A binder for this site on the DUF4294 domain-containing protein from Mucilaginibacter has to satisfy several kinds of chemistry at once. Aromatic and aliphatic side chains offer surfaces to bury, but they lie among asparagines, lysines, an arginine and a glutamate. Covering the greasy parts risks cutting those polar groups off from water without giving them a partner.

The target sequence: MGKFFLIFIGIVFIAQTDKAQPNPKVWTPKYEVGLYNYLDSTSKSVMPDPVKRKKYVVFLVRRIKEGIPNGINSVSKDSLQSLHIRVEREYAIQEHNTGNADLVPFYEKWSPYTEKAFRQNYVAILGPKYPATVNKFCDCVIGKLKKIYPDSVLLPLPKDINKKVSKECLDVLQTP

The starting design, a 63-residue minibinder: SLKERVESLLKQAIKASGKEFKDLVAEIERLLKQYFKNGEDLYSIRRQAFKLGQIVVMNELLS

Structure prediction before any mutation:
């Protein structure tokens, strides 16, 4: 999971584990502004353009409110995460349909399927030259990515992150 | 289909170098943007974009 998902889920858990429920059961203007400011801050690295980011965050806040009308405390962590993923997909579709789409990245939950997709790509790219070590390289890269993205991974990867983790694993690939 | 064309170009890019590689990458990027505008399977588009990123990064690191 990227910081965006982990921090959001962590706020919900902190409020619930204190046995007190300080978060409102319904949305208030103060809470909505707080959510806006939180999402704006956590999305800066993924969406640095402030005009695009404002449009994105406004959309997210509206769709989250619609999906959990009784407030964040009214749903489970898994339901909140699923809603967030669904809302991000809706935004990408909306931007595509209006002709404004660059390839907007989104988070994909780690699973055996996700890991298999990473591995199949590297095997195709690197397997002919590095048949003995490509799978160890994949293990190294996926392990490092899970430290950066513990629950879900950003797709497509930012180039700087992709290059950093790949470079750190080159010794594994090149040492028979 | 557009998906199949992108897959074919990705396979070619894996084997290419120099100007041919750069031309293939540019064409794949163009087709992915067109594919995204057509509103087809967004999941497949992101998988293909991710694979292109892996190809480009490994080309930079190993060449």
């Amino acid at each position: 999971m990227g910081k965006f998902f982990l921090i959001f889920i962590g706020i919900v858990f902190i409020a619930q584990t204190d046995k007190a429920q300080p978060n409102p059961k319904v949305w208030t203007p103060k809470y909505e502004v707080g959510l806006y400011n939180y999402l704006d801050s956590t999305s800066k690295s993924v969406m640095p353009d402030p005009v695009k980011r404002k449009k994105y965050v406004v959309f997210l806040v509206r769709r989250i409110k619609e999906g959990i009308p009784n407030g964040i405390n009214s749903v489970s962590k898994d339901s909140l995460q699923s809603l967030h993923i669904r809302v991000e997909r809706e935004y990408a579709i909306q931007e595509h349909n209006t002709g404004n789409a660059d390839l907007v990245p989104f988070y994909e939950k780690w699973s055996p399927y996700t890991e298999k997709a990473f591995r199949q790509n590297y095997v195709a790219i690197l397997g002919p030259k590095y048949p003995a070590t490509v799978n160890k390289f994949c293990d190294c890269v996926i392990g490092k990515l899970k430290k950066i993205y513990p629950d879900s991974v950003l797709l497509p990867l930012p180039k700087d992150i992709n290059k950093k983790v790949s470079k750190e694993c080159l010794d594994v690939l090149q040492t028979p | 289909s557009l998906k199949e064309r992108v897959e074919s170009l990705l396979k070619q890019a894996i084997k290419a170098s120099g100007k041919e590689f750069k031309d293939l990458v540019a064409e794949i990027e163009r087709l992915l943007k067109q594919y995204f505008k057509n509103g087809e399977d967004l999941y497949s588009i992101r998988r293909q974009a991710f694979k292109l990123g892996q190809i480009v990064v490994m080309n930079e690191l190993l060449s």

All structures and binding outcomes here came from computational prediction, and none was measured in an experiment.

The starting design laid its third helix along the site, with Phe50, Gln54 and Met58 facing a stretch that included the target's Phe118, Asn121 and Tyr122. Its first two helices added Ile14 and Phe36 at the margins. A script chose substitutions in the binder, and each mutant was built from and compared with the working design, the best one up to that point.

## Mutant 1

Phe36Asp, Arg46Glu, Gln54Asn and Leu62Tyr together were predicted to diminish binding sharply. The mutant could not be placed reliably, so only the old contacts offer clues. On the target, Phe36 had covered Ala101 and Leu103, Arg46 had hydrogen-bonded to the Val104 backbone, Gln54 had hydrogen-bonded to Asn121, and Leu62 had met Leu173. Disturbing any of these could have contributed.

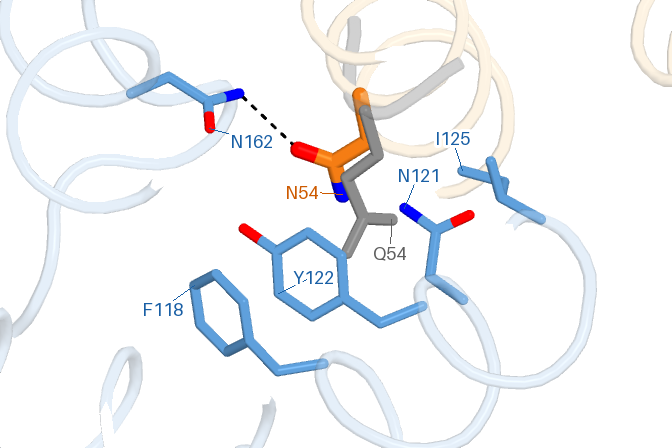
Gln54Asn near the target's Phe118, Asn121 and Tyr122, with the old side chain gray, the new one orange and target residues blue. In every panel, a dashed line is a polar contact in that particular model; the description keeps to bonds found in a majority of the models.

## Mutant 2

Phe36Ile with Asn38Met gave a predicted loss. Isoleucine kept the target's Leu103 but exchanged Ala101 for His96, while position 38 made no lasting contact before or after. On the third helix, Phe50 gained the target's Ala117 and Tyr43 lost its Tyr113. These small trades do not clearly explain the result.

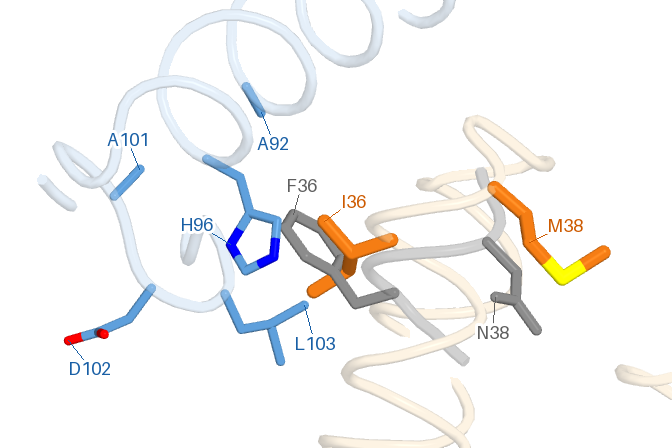
Phe36Ile and Asn38Met, with the target's His96, Ala101 and Leu103.

## Mutant 3

With Phe36Asn and Gly39Thr, computed binding fell steeply, and no dependable complex emerged. Asparagine is a poor match for the nonpolar target residues that Phe36 had covered. Threonine may also have strained the binder loop beside the target's His96, since glycine allows backbone angles that branched residues resist.

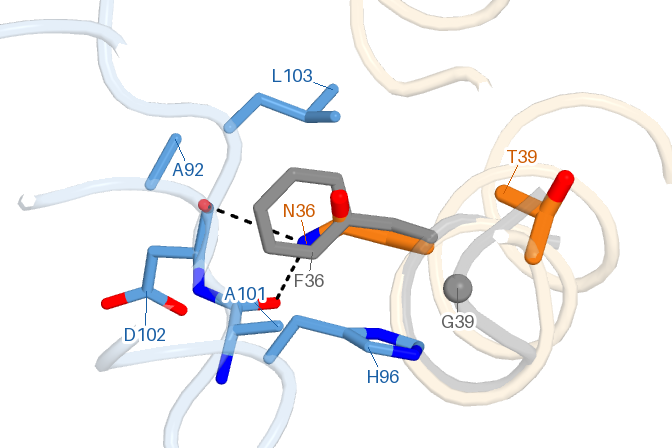
Phe36Asn and Gly39Thr near the target's His96, Ala101 and Leu103.

## Mutant 4

Phe36Met and Lys51Phe were predicted to boost binding. Methionine preserved the contacts with the target's Ala101 and Leu103. On the third helix, Lys51 had lain against the target's Asn121, and phenylalanine extended that contact to Ile125. Covering this hydrophobic side chain is a plausible source of the gain, though neither substitution was tested alone. Both entered the working design.

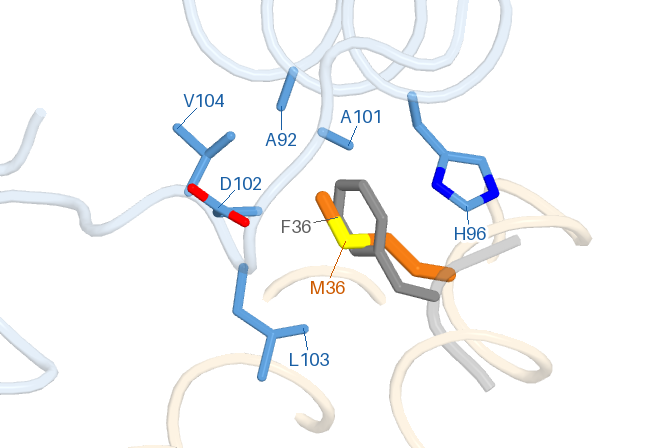
Phe36Met beside the target's Ala101 and Leu103.

## Mutant 5

Met36Ile plus Glu40Asp was predicted to be harmless, leaving binding about level. Isoleucine again favored the target's His96 over Ala101. In the binder loop, Asp40 grazed the target's Arg89, which also hydrogen-bonded to the Gly39 backbone. At the far end, Leu62 lost the target's Leu173, so the changes may have canceled. Neither substitution was kept.

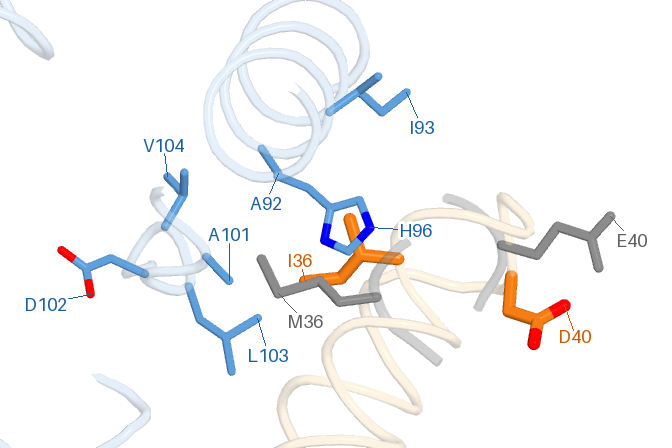
Met36Ile and Glu40Asp, with the target's His96, Ala101 and Leu103.

## Mutant 6

Computed binding went down with Met36Ile and Leu61Glu. Ile36 held only the target's Leu103. Near the binder's C-terminus, Leu61 had rested against the target's Lys163, Ser166 and Lys167, whereas glutamate merely brushed the lysines and Leu170. The charges were complementary, but no salt bridge appeared to offset the thinner packing.

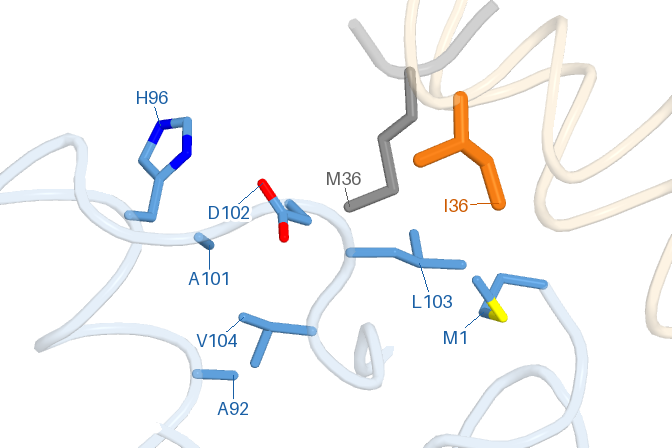
Met36Ile near the target's Ala101 and Leu103.

## Mutant 7

The pair Leu42Asp and Gln54Val was predicted to be harmful. Leu42 had lightly touched the target's Arg89 and Ala92, and aspartate found no stable partner. Valine reached the target's Tyr122 and Ile125 but could not reproduce glutamine's hydrogen bond to Asn121. The binder's Met58 also lost Tyr122 and Ile125, suggesting a poorer fit through the middle of the site.

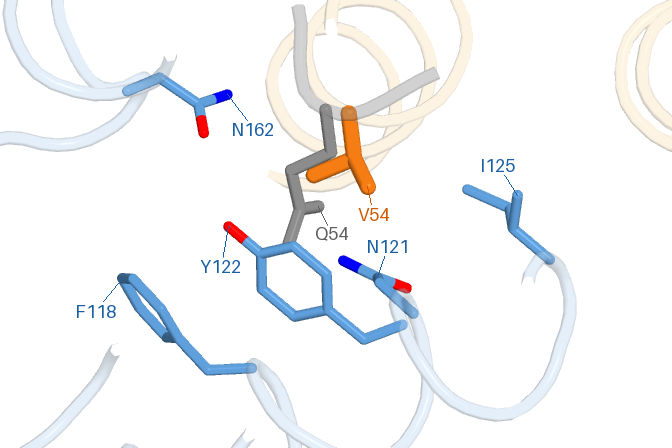
Gln54Val among the target's Asn121, Tyr122 and Ile125.

## Mutant 8

Leu42Tyr, Gly53Met, Val57Asn and Glu60Tyr left computed binding essentially unchanged. Tyr42 spread over the target's Ala92, Ile93, His96, Leu103 and Phe106, Met53 reached its Pro156, and Asn57 hydrogen-bonded to its Asn162 and Ser166. However, Tyr60 gave up the salt bridges to the target's Lys159 and Lys163. The added contacts may only have repaid that cost, and the working design stayed as it was.

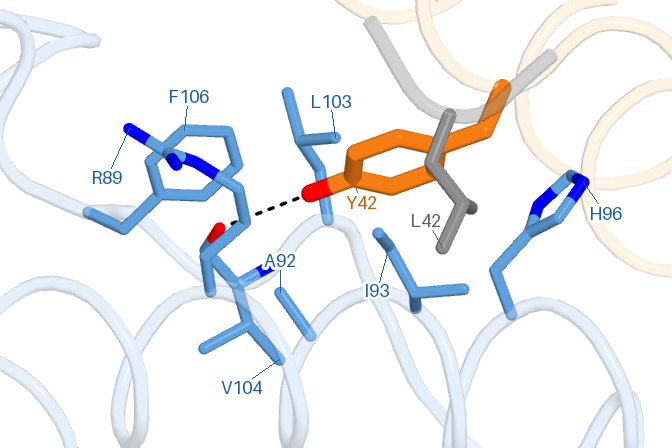
Leu42Tyr with the target's Ala92, Ile93, His96, Leu103 and Phe106.

## Mutant 9

Leu10Gln combined with Leu61Glu produced a predicted gain. Position 10, in the first helix, had no consistent target contact in either form, and Glu61 again only skimmed the target's lysines. Elsewhere, the binder's Lys37, Glu40 backbone and Leu42 picked up the target's Ala101, His96 and Phe106, respectively.

The binder may have settled differently, but contacts at the substituted positions do not explain why Leu61Glu fared better here than in mutant 6. Both substitutions were carried forward.

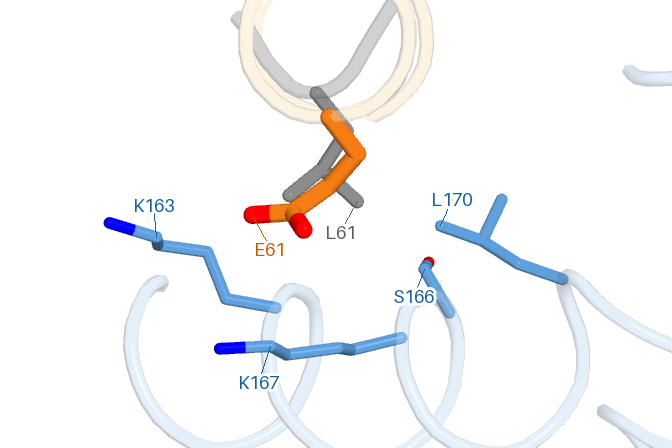
Leu61Glu near the target's Lys163, Lys167 and Leu170.

## Mutant 10

A large predicted loss followed Met36Ile and Tyr43Asn. Ile36 dropped methionine's contact with the target's His96. Tyr43, early in the third helix, had leaned on the target's Phe106, and asparagine found no replacement. Nearby, the binder's Leu42 also lost Phe106, and Arg46 lost its salt bridge to the target's Glu108. This end of the helix appears to have loosened.

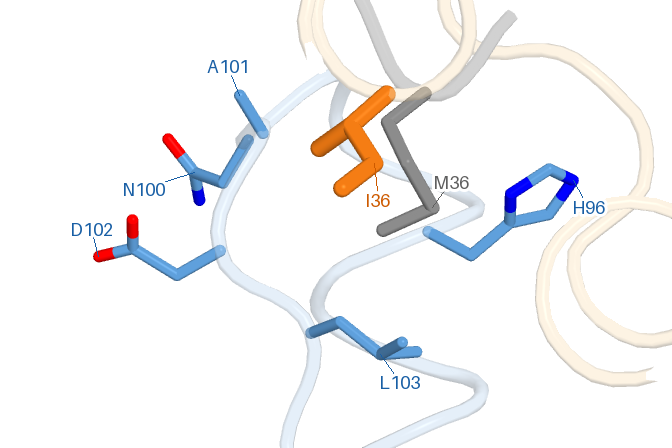
Met36Ile beside the target's His96, Ala101 and Leu103.

## Mutant 11

Phe51Leu and Gln54Leu were predicted to be very harmful, and the binder's position became uncertain. Phe51 had spanned the target's Asn121, Ala124 and Ile125, a surface that leucine might cover less fully. Leucine at 54, like valine before it, had no side-chain group able to hydrogen-bond with Asn121.

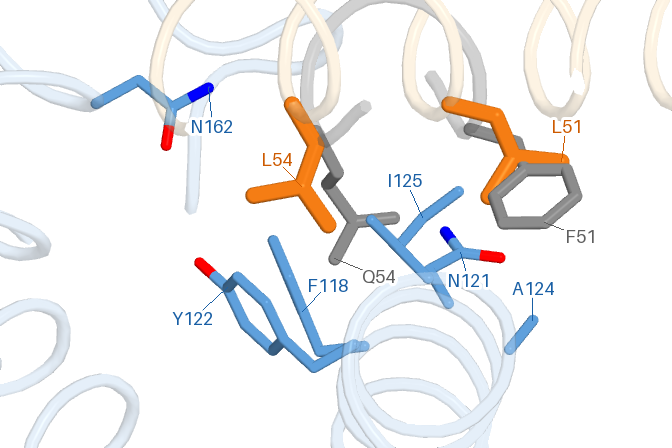
Phe51Leu and Gln54Leu near the target's Asn121, Tyr122 and Ile125.

## Mutant 12

Computed binding went up with Tyr35Arg, Met36Ile, Tyr43Asn and Phe50Arg. Arg50 retained phenylalanine's contacts with the target's Phe118 and Leu155 and added a salt bridge to Glu108. Arginine suits such a spot because its long stem can lie against nonpolar groups while its tip pairs with an acid.

Asn43 now hydrogen-bonded to the target's Arg89, Ile36 covered its His96, Ala101 and Leu103, and Arg35 just reached His96. The binder's Gln54 gained a hydrogen bond to the Phe118 backbone, although Arg46 came close to the like-charged Arg89.

This mutant differed from mutant 10 only by the arginines at 35 and 50, so together they reversed that loss, with Arg50 the likelier contributor. All four substitutions joined the working design.

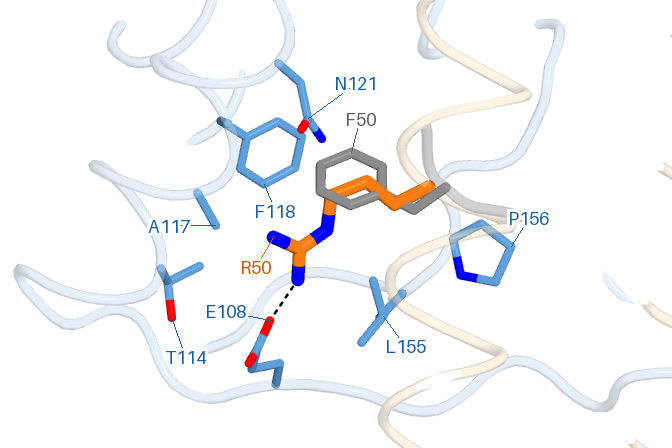
Phe50Arg with the target's Glu108, Phe118 and Leu155.

## Mutant 13

Though chemically conservative, Arg46Lys and Val57Ile were predicted to diminish binding greatly. Lys46 kept the target's Phe106 and added Leu155, while Ile57 kept its Asn162 and Lys163 and added Lys159. The binder's Glu60 lost its salt bridge to Lys163, perhaps through crowding by isoleucine. That alone hardly explains so large a drop.

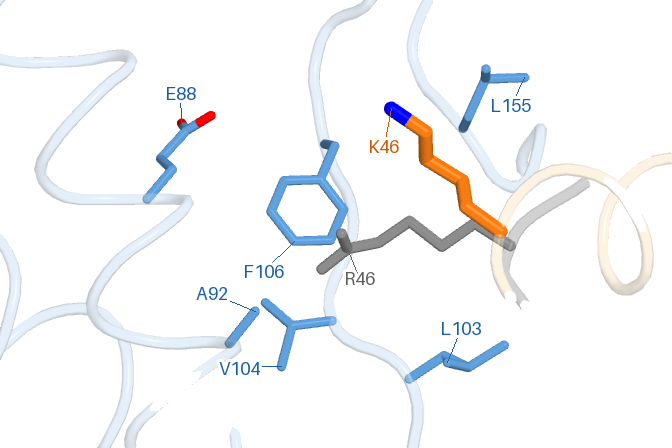
Arg46Lys near the target's Phe106 and Leu155.

## Mutant 14

Gly39Gln with Asn43Val sent computed binding far down and left no trustworthy model of the complex. Valine could not maintain Asn43's side-chain hydrogen bond to the target's Arg89. The loop glycine, which had only grazed the target's His96, may have mattered more for the binder's shape than for contact.

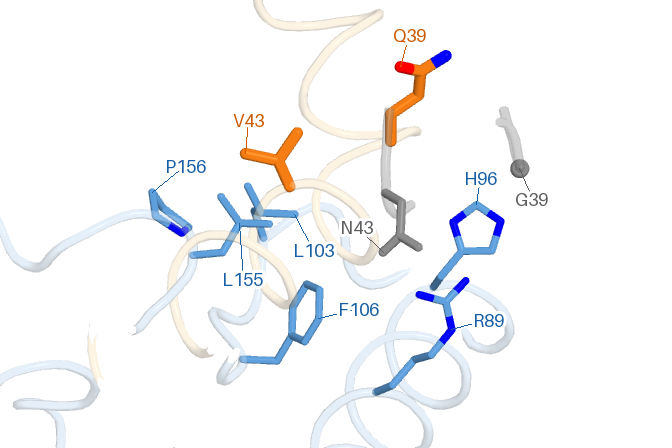
Gly39Gln and Asn43Val laid onto the earlier design's pose, near the target's Arg89 and His96.

## Mutant 15

Gly39Arg and Arg46Ala brought a severe predicted loss, again without a reliable placement. Alanine removed a positive charge near the target's Arg89, but also the long side chain that had lain on its Phe106. Because the loop glycine changed too, the cause cannot be assigned to either position.

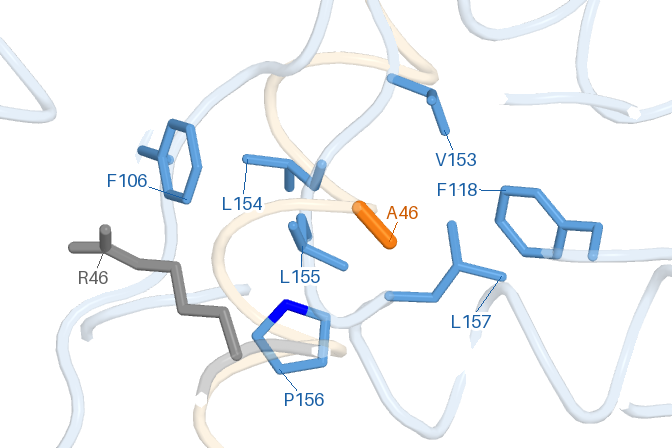
Arg46Ala laid onto the earlier design's pose, with the target's Phe106 and Leu155.

## Mutant 16

Gln54Lys and Glu60Gln were predicted to be strongly harmful, and the binding arrangement was unresolved. Gln54 had hydrogen-bonded to the target's Asn121 and Phe118 backbone. Its amide can both donate and accept, whereas lysine only donates and would bring a charge between aromatic rings. Gln60 removed the negative charge paired with the target's Lys159 and Lys163.

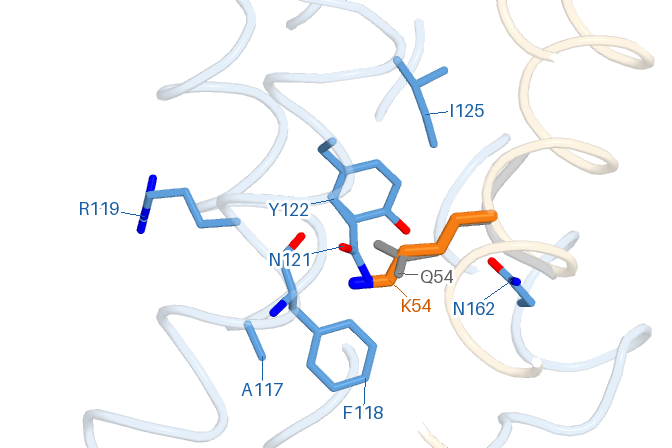
Gln54Lys laid onto the earlier design's pose, among the target's Phe118, Asn121 and Tyr122.

## Mutant 17

For Arg47Tyr and Glu60Met, the result was a predicted loss. Arg47 had scarcely reached the target's Tyr113, while tyrosine contacted its Ala117 and hydrogen-bonded to Asn121. But Met60 lay against the target's Lys163 without glutamate's salt bridges, and the binder's Arg50 lost its pairing with Glu108. The missing ion pairs probably outweighed the new contacts.

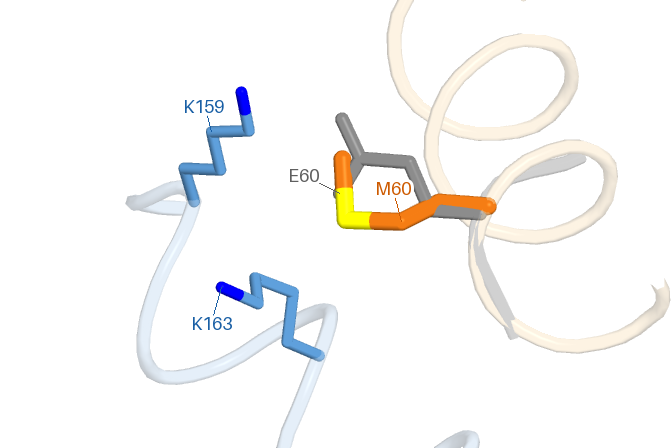
Glu60Met beside the target's Lys159 and Lys163.

## Mutant 18

Arg50Tyr plus Glu60Asp lowered computed binding. Tyrosine still met the target's Phe118 and Leu155 but could not form a salt bridge with Glu108. Aspartate kept the negative charge at 60 yet only brushed the target's Lys163. Being one carbon shorter than glutamate, it apparently lacked the reach.

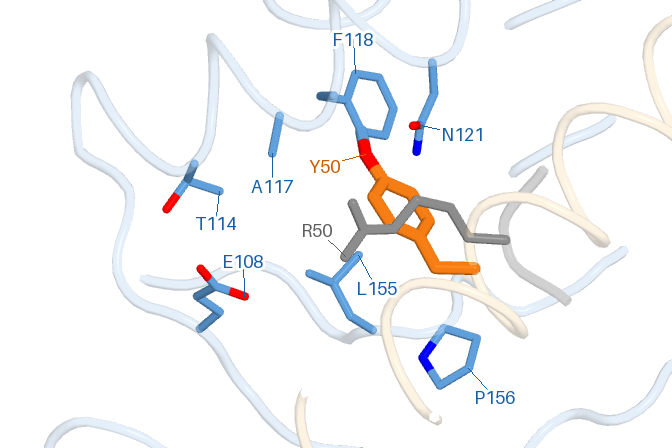
Arg50Tyr with the target's Glu108, Phe118 and Leu155.

## Mutant 19

Ile45Lys and Leu62Met were predicted to diminish binding heavily, with no credible complex to inspect. Ile45 had made only slight contact with the target's Leu103, so lysine may instead have disturbed the binder's own packing. Methionine might have fitted the target's Leu173 less well than leucine had, but both explanations are conjecture.

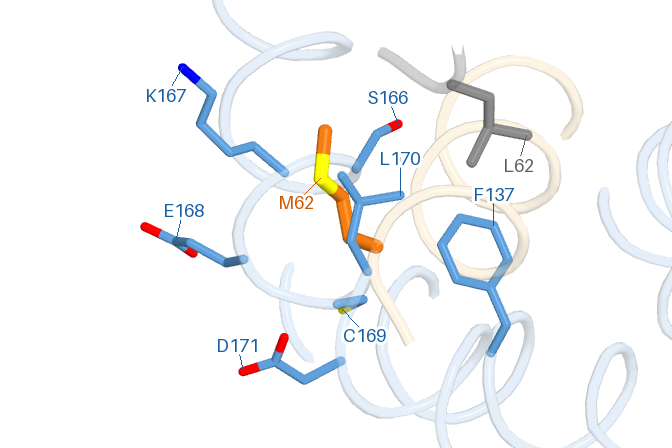
Leu62Met laid onto the earlier design's pose, near the target's Lys167 and Leu170.

## What this target wants

Mutant 12 was the best design overall, with a confidently modelled interface and far better predicted binding than the start. It differed from the start by Leu10Gln, Tyr35Arg, Phe36Ile, Tyr43Asn, Phe50Arg, Lys51Phe and Leu61Glu.

Its sequence: SLKERVESLQKQAIKASGKEFKDLVAEIERLLKQRIKNGEDLNSIRRQARFLGQIVVMNEELS

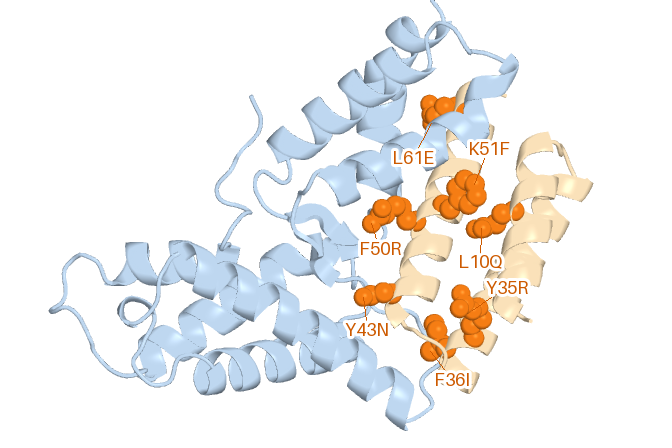
The whole final complex, with the target pale blue, the binder pale orange and side chains that differ from the start shown as orange spheres.

The predictions favor a third helix that combines nonpolar coverage with well-placed polar groups. Binder Phe51, Ile55 and Met58 covered the hydrophobic region around the target's Ile125, and Leu62 met its Leu173. Gln54 supplied an amide for the target's Asn121 and Phe118 backbone. On either side, Arg50 paired with the target's Glu108 while covering Phe118 and Leu155, and Glu60 reached its Lys159 and Lys163.

Toward the other end, the predictions favor a hydrophobic side chain at binder position 36 for the target's Leu103, and arginine at 46 against its Phe106. Asparagine at 43 suited the target's Arg89, but only in the company of the new arginines.

They argue against polar residues at 36, shortening Glu60, and replacing Gly39, Arg46 or Gln54. Removing the charge at 60 was tolerated only alongside several new contacts. Since every mutant carried several substitutions, these preferences are inferences, and the mixed predictions for Met36Ile, Tyr43Asn and Leu61Glu show how much a substitution can depend on what accompanies it.